Side-chain replacements in a nanobody modelled against a bacterial ABM domain-containing protein

The target was a bacterial ABM domain-containing protein with the sequence: MAVCTIFDMPGVSQAQYEAVCRDLNHGKLLTSLSDWPGGGILSHTSGPTPTGWRVIDVWESEEDFRRFGEMLGPLMQKHGFPNIQPQVFPVHNLVNRGVGQTR

The starting nanobody, numbered sequentially along its chain, was: QVQLVESGGGLVQAGGSLRLSCAASGSDISGDVAGWYRQAPGKQRELVAAIISKDNTVYADSVKGRFTLSRDNAKNTVYLQMNSLKPEDTAVYYCNVHFLIDYWGQGTQVTVSS

A model of the two together, with the target as the first chain:
Amino acid sequence: MAVCTIFDMPGVSQAQYEAVCRDLNHGKLLTSLSDWPGGGILSHTSGPTPTGWRVIDVWESEEDFRRFGEMLGPLMQKHGFPNIQPQVFPVHNLVNRGVGQTR
Amino acid sequence: QVQLVESGGGLVQAGGSLRLSCAASGSDISGDVAGWYRQAPGKQRELVAAIISKDNTVYADSVKGRFTLSRDNAKNTVYLQMNSLKPEDTAVYYCNVHFLIDYWGQGTQVTVSS
Repeated sequence: MAVCTIFDMPGVSQAQYEAVCRDLNHGKLLTSLSDWPGGGILSHTSGPTPTGWRVIDVWESEEDFRRFGEMLGPLMQKHGFPNIQPQVFPVHNLVNRGVGQTR
Repeated sequence: QVQLVESGGGLVQAGGSLRLSCAASGSDISGDVAGWYRQAPGKQRELVAAIISKDNTVYADSVKGRFTLSRDNAKNTVYLQMNSLKPEDTAVYYCNVHFLIDYWGQGTQVTVSS
């Protein structure tokens, strides 16, 4: 069952977010869904908020999200993220503009 | 469910080397996220090194180039080779597997004399 996950991370900067991304992808930012280690990600959105940084992801399954969370945890600790509990909810409907937008 | 036993700590002179071992039992940890953390007196526990995915190992900036993390799946064991040790490396070193489930060993002391 597909899930949506939200990290709302007060005090986190773009630089901290990008440092984690580079550690996940051998020094490169994440610019294609195939760049995520472990697989199973369907959608990724991130950006600044008035208080910090927010990430909204869609996963093929909660198991895929938890597997990624195992990789993410050490990196968030390394880069000084606050202790964040993500919101997780099942996907009822996912509508995106077509596959070619990431070419 | 998994038990972790750290070994290989001790007293060493600055410039010396140590090899830490973390032997796992109770579950196969092949392919799992695993790493070493350390805590010096009066300081917060910090990441030293972690294998986060196949062919992707991350290190704290302070140990990069001096420490090497490796895994032997046949022995269900994770190793930390520590070279060119400095007094600043003095800490209790903890092995962790499954970051979200908090499987930790009891810790092994490393003391680097100047």

All structures and outcomes below were predicted rather than measured, and real binding may differ.

The first variant was Val58Leu/Leu100Glu. In the starting design, which served as the reference, Val58 of CDR2 lay against target Asp23 and Leu75, while Leu100 of CDR3 touched target Gly69 and Glu70 and formed a backbone hydrogen bond to the latter. The predicted consequence for complex formation was a large loss. Leu58 kept the same partners, but Glu100 only grazed target Arg66 and Glu70, and binder positions 99 and 100 both lost their backbone bonds to Glu70. Repulsion between the glutamates may have displaced the loop.

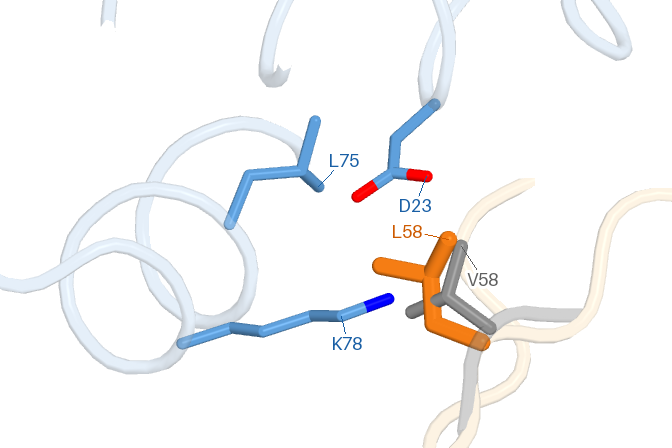
Val58Leu near target Asp23, Leu75 and Lys78, with the old side chain gray, the new one orange and target residues blue. Here and below, any dashes link polar atoms that lie close in one sampled model; the text follows the consensus of the predictions, so the two can differ.

His98Ile/Phe99Trp/Ile101Phe altered CDR3. His98 and Ile101 had brushed target Glu70, while Phe99 bonded to it through the backbone and rested on target Gly73 and Pro74. This mutant looked like a long step backward in the model. It could not be placed reliably on the target, so contacts offered no explanation.

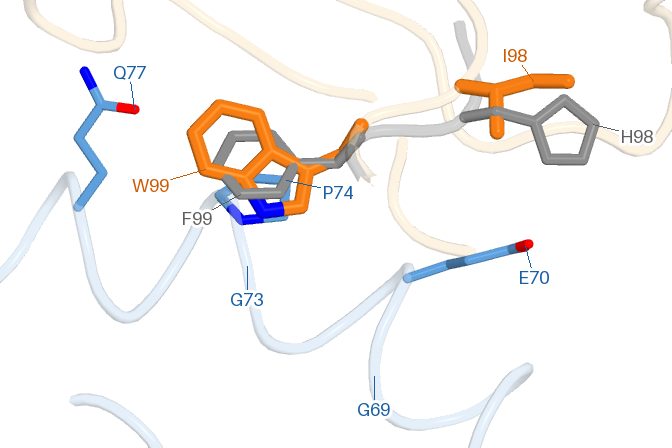
Phe99Trp and His98Ile beside target Glu70, Gly73 and Pro74.

Val33Gly/Asn56Asp involved two loops. Val33 of CDR1 had contacted target Glu70 and Met71, while Asn56 of CDR2 touched target His26 and hydrogen-bonded to the backbone of Asp23 and Leu24. With these replacements, predicted affinity fell sharply, and no dependable complex emerged. Glycine removes a packing side chain, and aspartate cannot donate side-chain hydrogen bonds as asparagine does, so either could have been responsible.

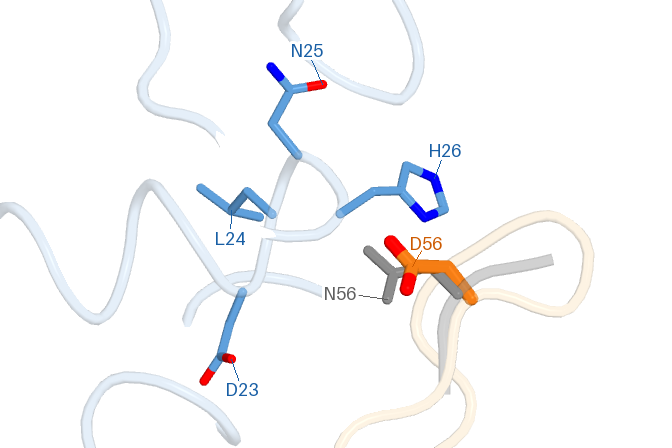
Asn56Asp, laid onto the reference pose, near target Asp23, Leu24 and His26.

Phe99Trp/Leu100Asn changed the CDR3 pair whose backbone bonded to target Glu70 and whose side chains lay along the helix from Gly69 to Pro74. The computed result was a gain, and the variant became the reference. Trp99 spread across target Glu70, Gly73, Pro74 and Gln77, Asn100 made no lasting contact, and binder His98 settled against Glu70. The broader ring, lying where glycine leaves the helix surface open, may have outweighed the lost backbone bonds. Tryptophan was therefore tolerable here, and its earlier failure probably depended on the accompanying replacements.

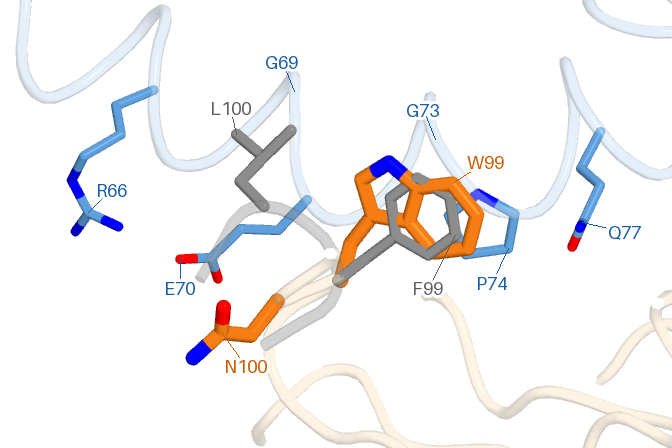
Phe99Trp and Leu100Asn beside target Glu70, Gly73, Pro74 and Gln77.

Ile52Val/Val58Gln/His98Arg was built on this new reference, in which Ile52 touched target Leu24 and Leu75, Val58 touched Asp23 and Leu75, and His98 touched Glu70. The mutant looked like an improvement in the model, and all three replacements were carried forward. Val52 now met target Pro74 and Leu75, and binder Ala50 also reached Pro74. Gln58 kept valine's partners while adding hydrogen bonds to target Lys78 and the Asp23 backbone. Arg98 remained against Glu70. New polar links, a closer fit around the proline and complementary charge could each have contributed.

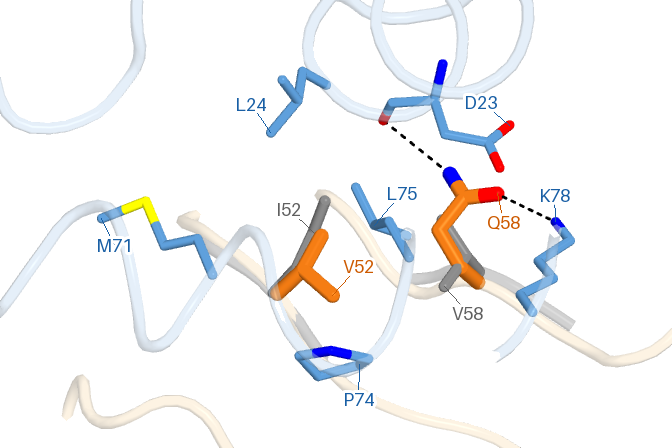
Ile52Val and Val58Gln among target Asp23, Leu24, Pro74, Leu75 and Lys78.

Asn56Lys/Tyr59Arg replaced the asparagine bonded to the target backbone at Asp23 and Leu24, along with a CDR2 tyrosine whose own backbone bonded to target Lys78. Predicted affinity dropped steeply, and the binder's position became uncertain. Lysine is probably too long to reproduce the asparagine bonds, and arginine may have been unwelcome near Lys78.

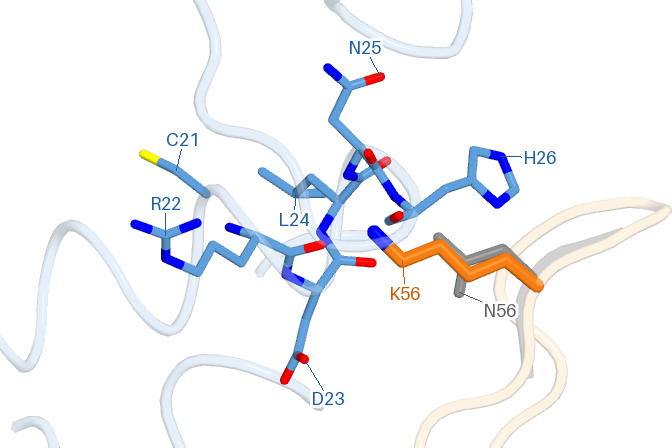
Asn56Lys, laid onto the reference pose, near target Asp23, Leu24 and His26.

In Ser53Lys/Asp55Gln/Arg98Asp, the outgoing serine had touched target Pro37, the aspartate had grazed His26, and the arginine had rested against Glu70. The modelled effect on complex formation was a heavy loss, with no trustworthy arrangement found. Asp98 would bring like charge toward target Glu70, although crowding by Lys53 was also possible.

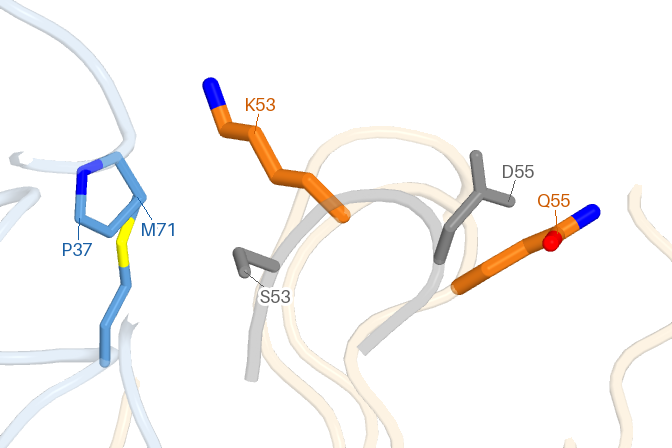
Ser53Lys and Asp55Gln, laid onto the reference pose, with target Pro37 and Met71.

Val33Ile/Ala50Leu/Asn56Asp changed the valine against target Glu70 and Met71, the CDR2 alanine against Pro74, and the asparagine bonded to Asp23 and Leu24. This mutant was predicted to be much worse and had no well-defined binding position. The larger aliphatic side chains may have overfilled the interface, while Asp56 again removed a hydrogen-bond donor.

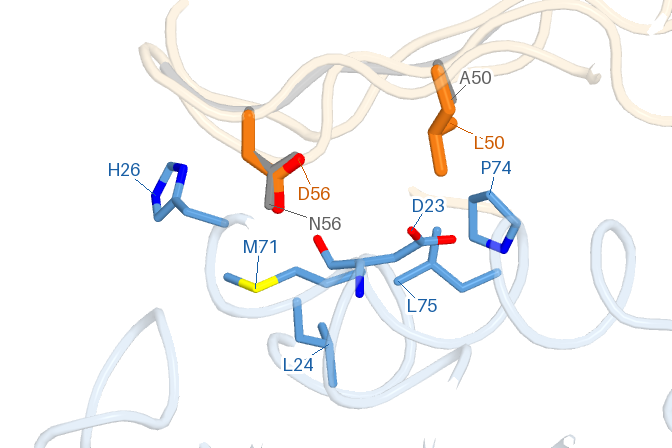
Asn56Asp and Ala50Leu, laid onto the reference pose, near target Asp23, Leu24 and Pro74.

Ser53Thr/Arg98Leu/Trp99Phe altered the serine at target Pro37, the arginine at Glu70, and the tryptophan spanning Glu70 to Gln77. With these introduced, computed affinity fell a long way. Thr53 met target Met71, and binder Val52 shifted from Pro74 to Met71. Leu98 still touched Glu70 but offered no opposing charge, and Phe99 kept Gly73, Pro74 and Gln77 without reaching Glu70. Poorer engagement of that glutamate and the rearranged CDR2 contacts were both plausible causes.

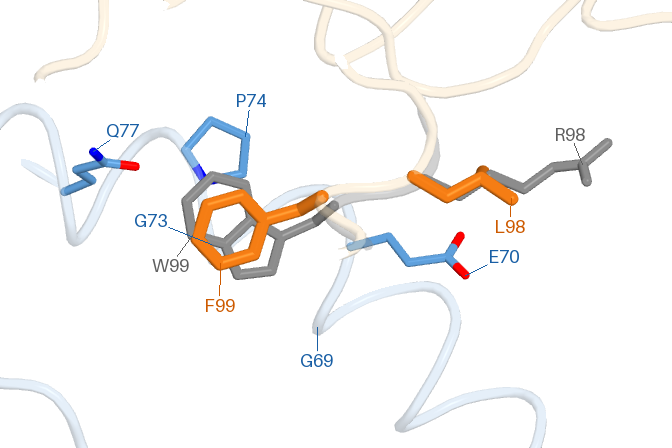
Trp99Phe and Arg98Leu beside target Glu70, Gly73, Pro74 and Gln77.

Ala50Thr/Asp55Asn replaced the alanine against target Pro74 and the aspartate that skimmed His26. The predicted consequence was a large loss, and the model could not settle on a complex. As with leucine, there may have been too little room at position 50, though an effect of Asn55 could not be excluded.

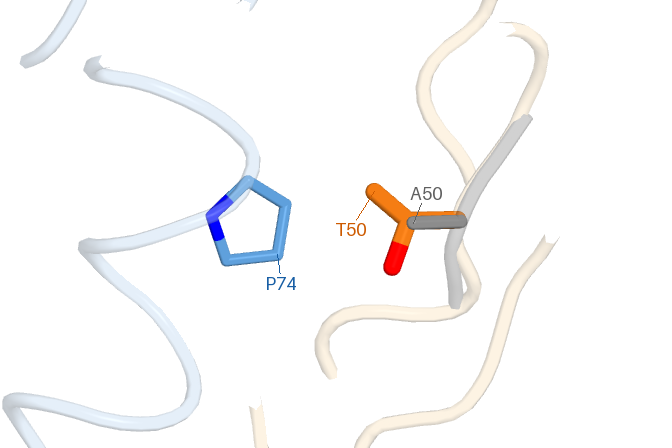
Ala50Thr, laid onto the reference pose, beside target Pro74.

Asp55Asn/Asn56Pro/Tyr59Arg changed CDR2 residues that met target His26, the Asp23 and Leu24 backbone, and Lys78, respectively. In the model this was a major step backward, without a reliable placement. Proline donates no hydrogen bonds and restricts the backbone, so it may have distorted the turn. Its companions had also appeared in unsuccessful variants.

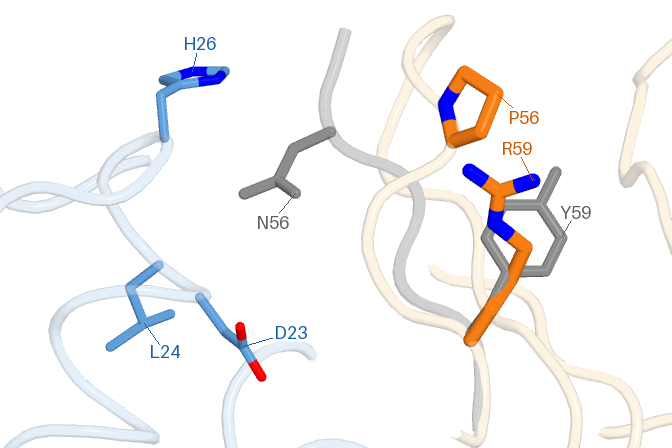
Asn56Pro and Tyr59Arg, laid onto the reference pose, with target Asp23, Leu24 and His26.

Asn56His/Arg98Met exchanged the asparagine bonded to target Asp23 and Leu24 and the arginine beside Glu70. Expected affinity declined sharply, leaving the complex ill defined. Histidine can donate a hydrogen bond, but its ring may not have matched the amide's geometry, and methionine supplied no positive charge.

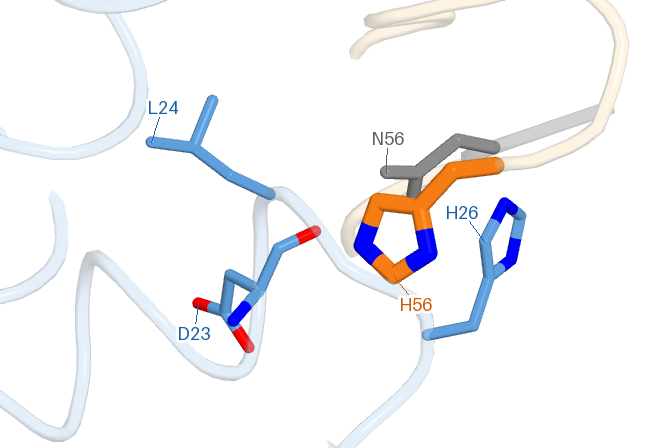
Asn56His, laid onto the reference pose, near target Asp23, Leu24 and His26.

Val33Arg/Tyr59Trp/Trp99Gly replaced the valine at target Glu70 and Met71, the tyrosine bonded to Lys78, and the tryptophan over Gly73 and Pro74. The computed outcome was a severe loss, with no credible binding position. Glycine removed the entire ring from the helix face, and arginine may have been too long for valine's place.

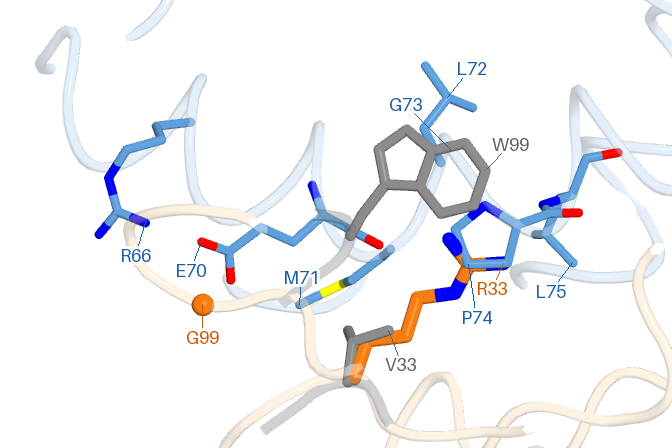
Trp99Gly and Val33Arg, laid onto the reference pose, near target Glu70, Met71, Gly73 and Pro74.

Val33Tyr/Lys54Arg/Asp55Glu altered the valine against target Glu70 and Met71 and two CDR2 residues in slight contact with His26. The mutant looked far worse in the prediction and could not be positioned with certainty. Since the CDR2 replacements preserved charge at peripheral sites, tyrosine's bulk was the likelier cause, though it was not tested alone.

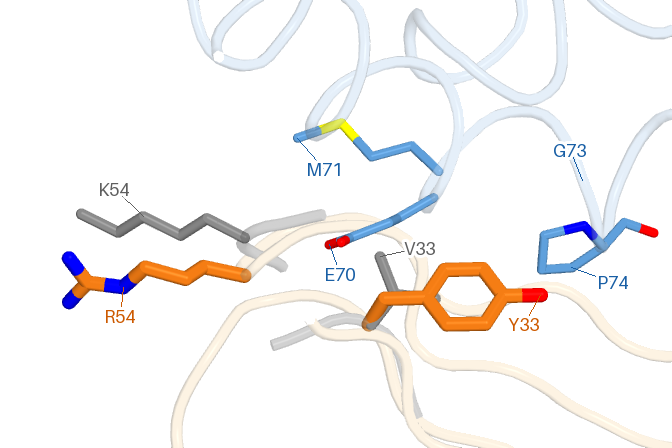
Val33Tyr and Lys54Arg, laid onto the reference pose, with target Glu70, Met71 and Pro74.

Val33Phe/Arg98Ser changed two residues that touched target Glu70, the valine also meeting Met71. With this pair introduced, predicted affinity fell greatly, and the arrangement of the complex was doubtful. An aromatic ring may again have crowded position 33, while serine lacked arginine's reach and charge.

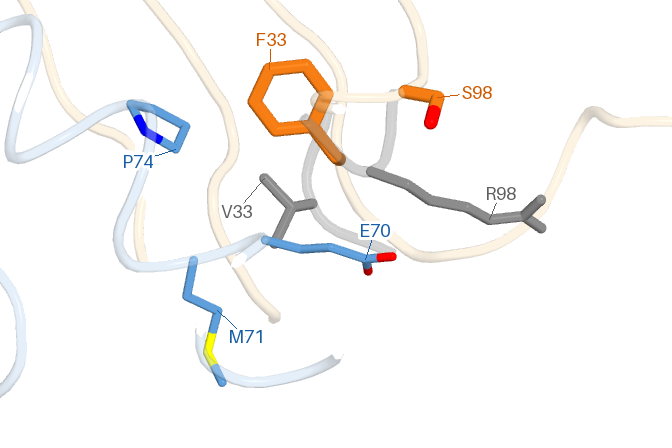
Val33Phe and Arg98Ser near target Glu70, Met71 and Pro74.

Asp55Thr/Trp99Glu replaced the aspartate that brushed target His26 and the tryptophan covering Glu70, Gly73, Pro74 and Gln77. The modelled consequence was a large loss, and no convincing complex formed. Glutamate probably suited this surface poorly, giving up aromatic packing and bringing negative charge near Glu70.

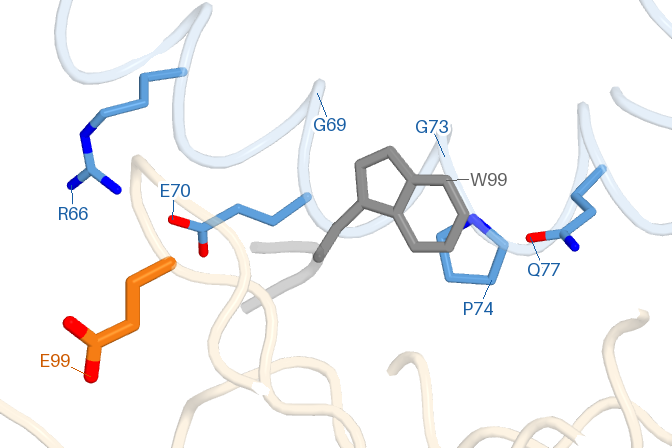
Trp99Glu, laid onto the reference pose, beside target Glu70, Gly73, Pro74 and Gln77.

The best design overall carried Ile52Val/Val58Gln/His98Arg/Phe99Trp/Leu100Asn. It had a confidently modelled interface and was predicted to be far better than the starting nanobody. Its sequence was: QVQLVESGGGLVQAGGSLRLSCAASGSDISGDVAGWYRQAPGKQRELVAAIVSKDNTQYADSVKGRFTLSRDNAKNTVYLQMNSLKPEDTAVYYCNVRWNIDYWGQGTQVTVSS

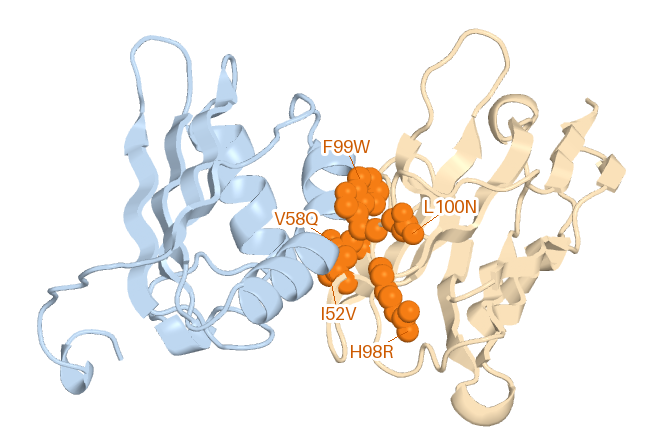
The final complex, with the target pale blue, the binder pale orange and side chains differing from the start as orange spheres.

The predictions favored a binder that covered the target helix from Glu70 to Lys78 and hydrogen-bonded to the neighboring backbone at Asp23 and Leu24. Along the helix, the preferred side chains were a broad aromatic at binder position 99, a positive residue at 98 beside target Glu70, and compact nonpolar residues at 33, 50 and 52 against target Met71, Pro74 and Leu75. The amides of binder Asn56 and Gln58 supplied the polar links, with Gln58 also reaching target Lys78. Binder Ser53 met target Pro37, while Tyr59 and the framework residues Tyr37, Arg45 and Leu47 held the region around target Gln77 and Lys78. Position 100 needed no steady contact.

The predictions disfavored acidic residues at binder positions 98 to 100, extra bulk at 33 or 50, glycine at 33 or 99, and every replacement tried for Asn56. Because each variant combined several replacements, these preferences remained inferences rather than isolated effects.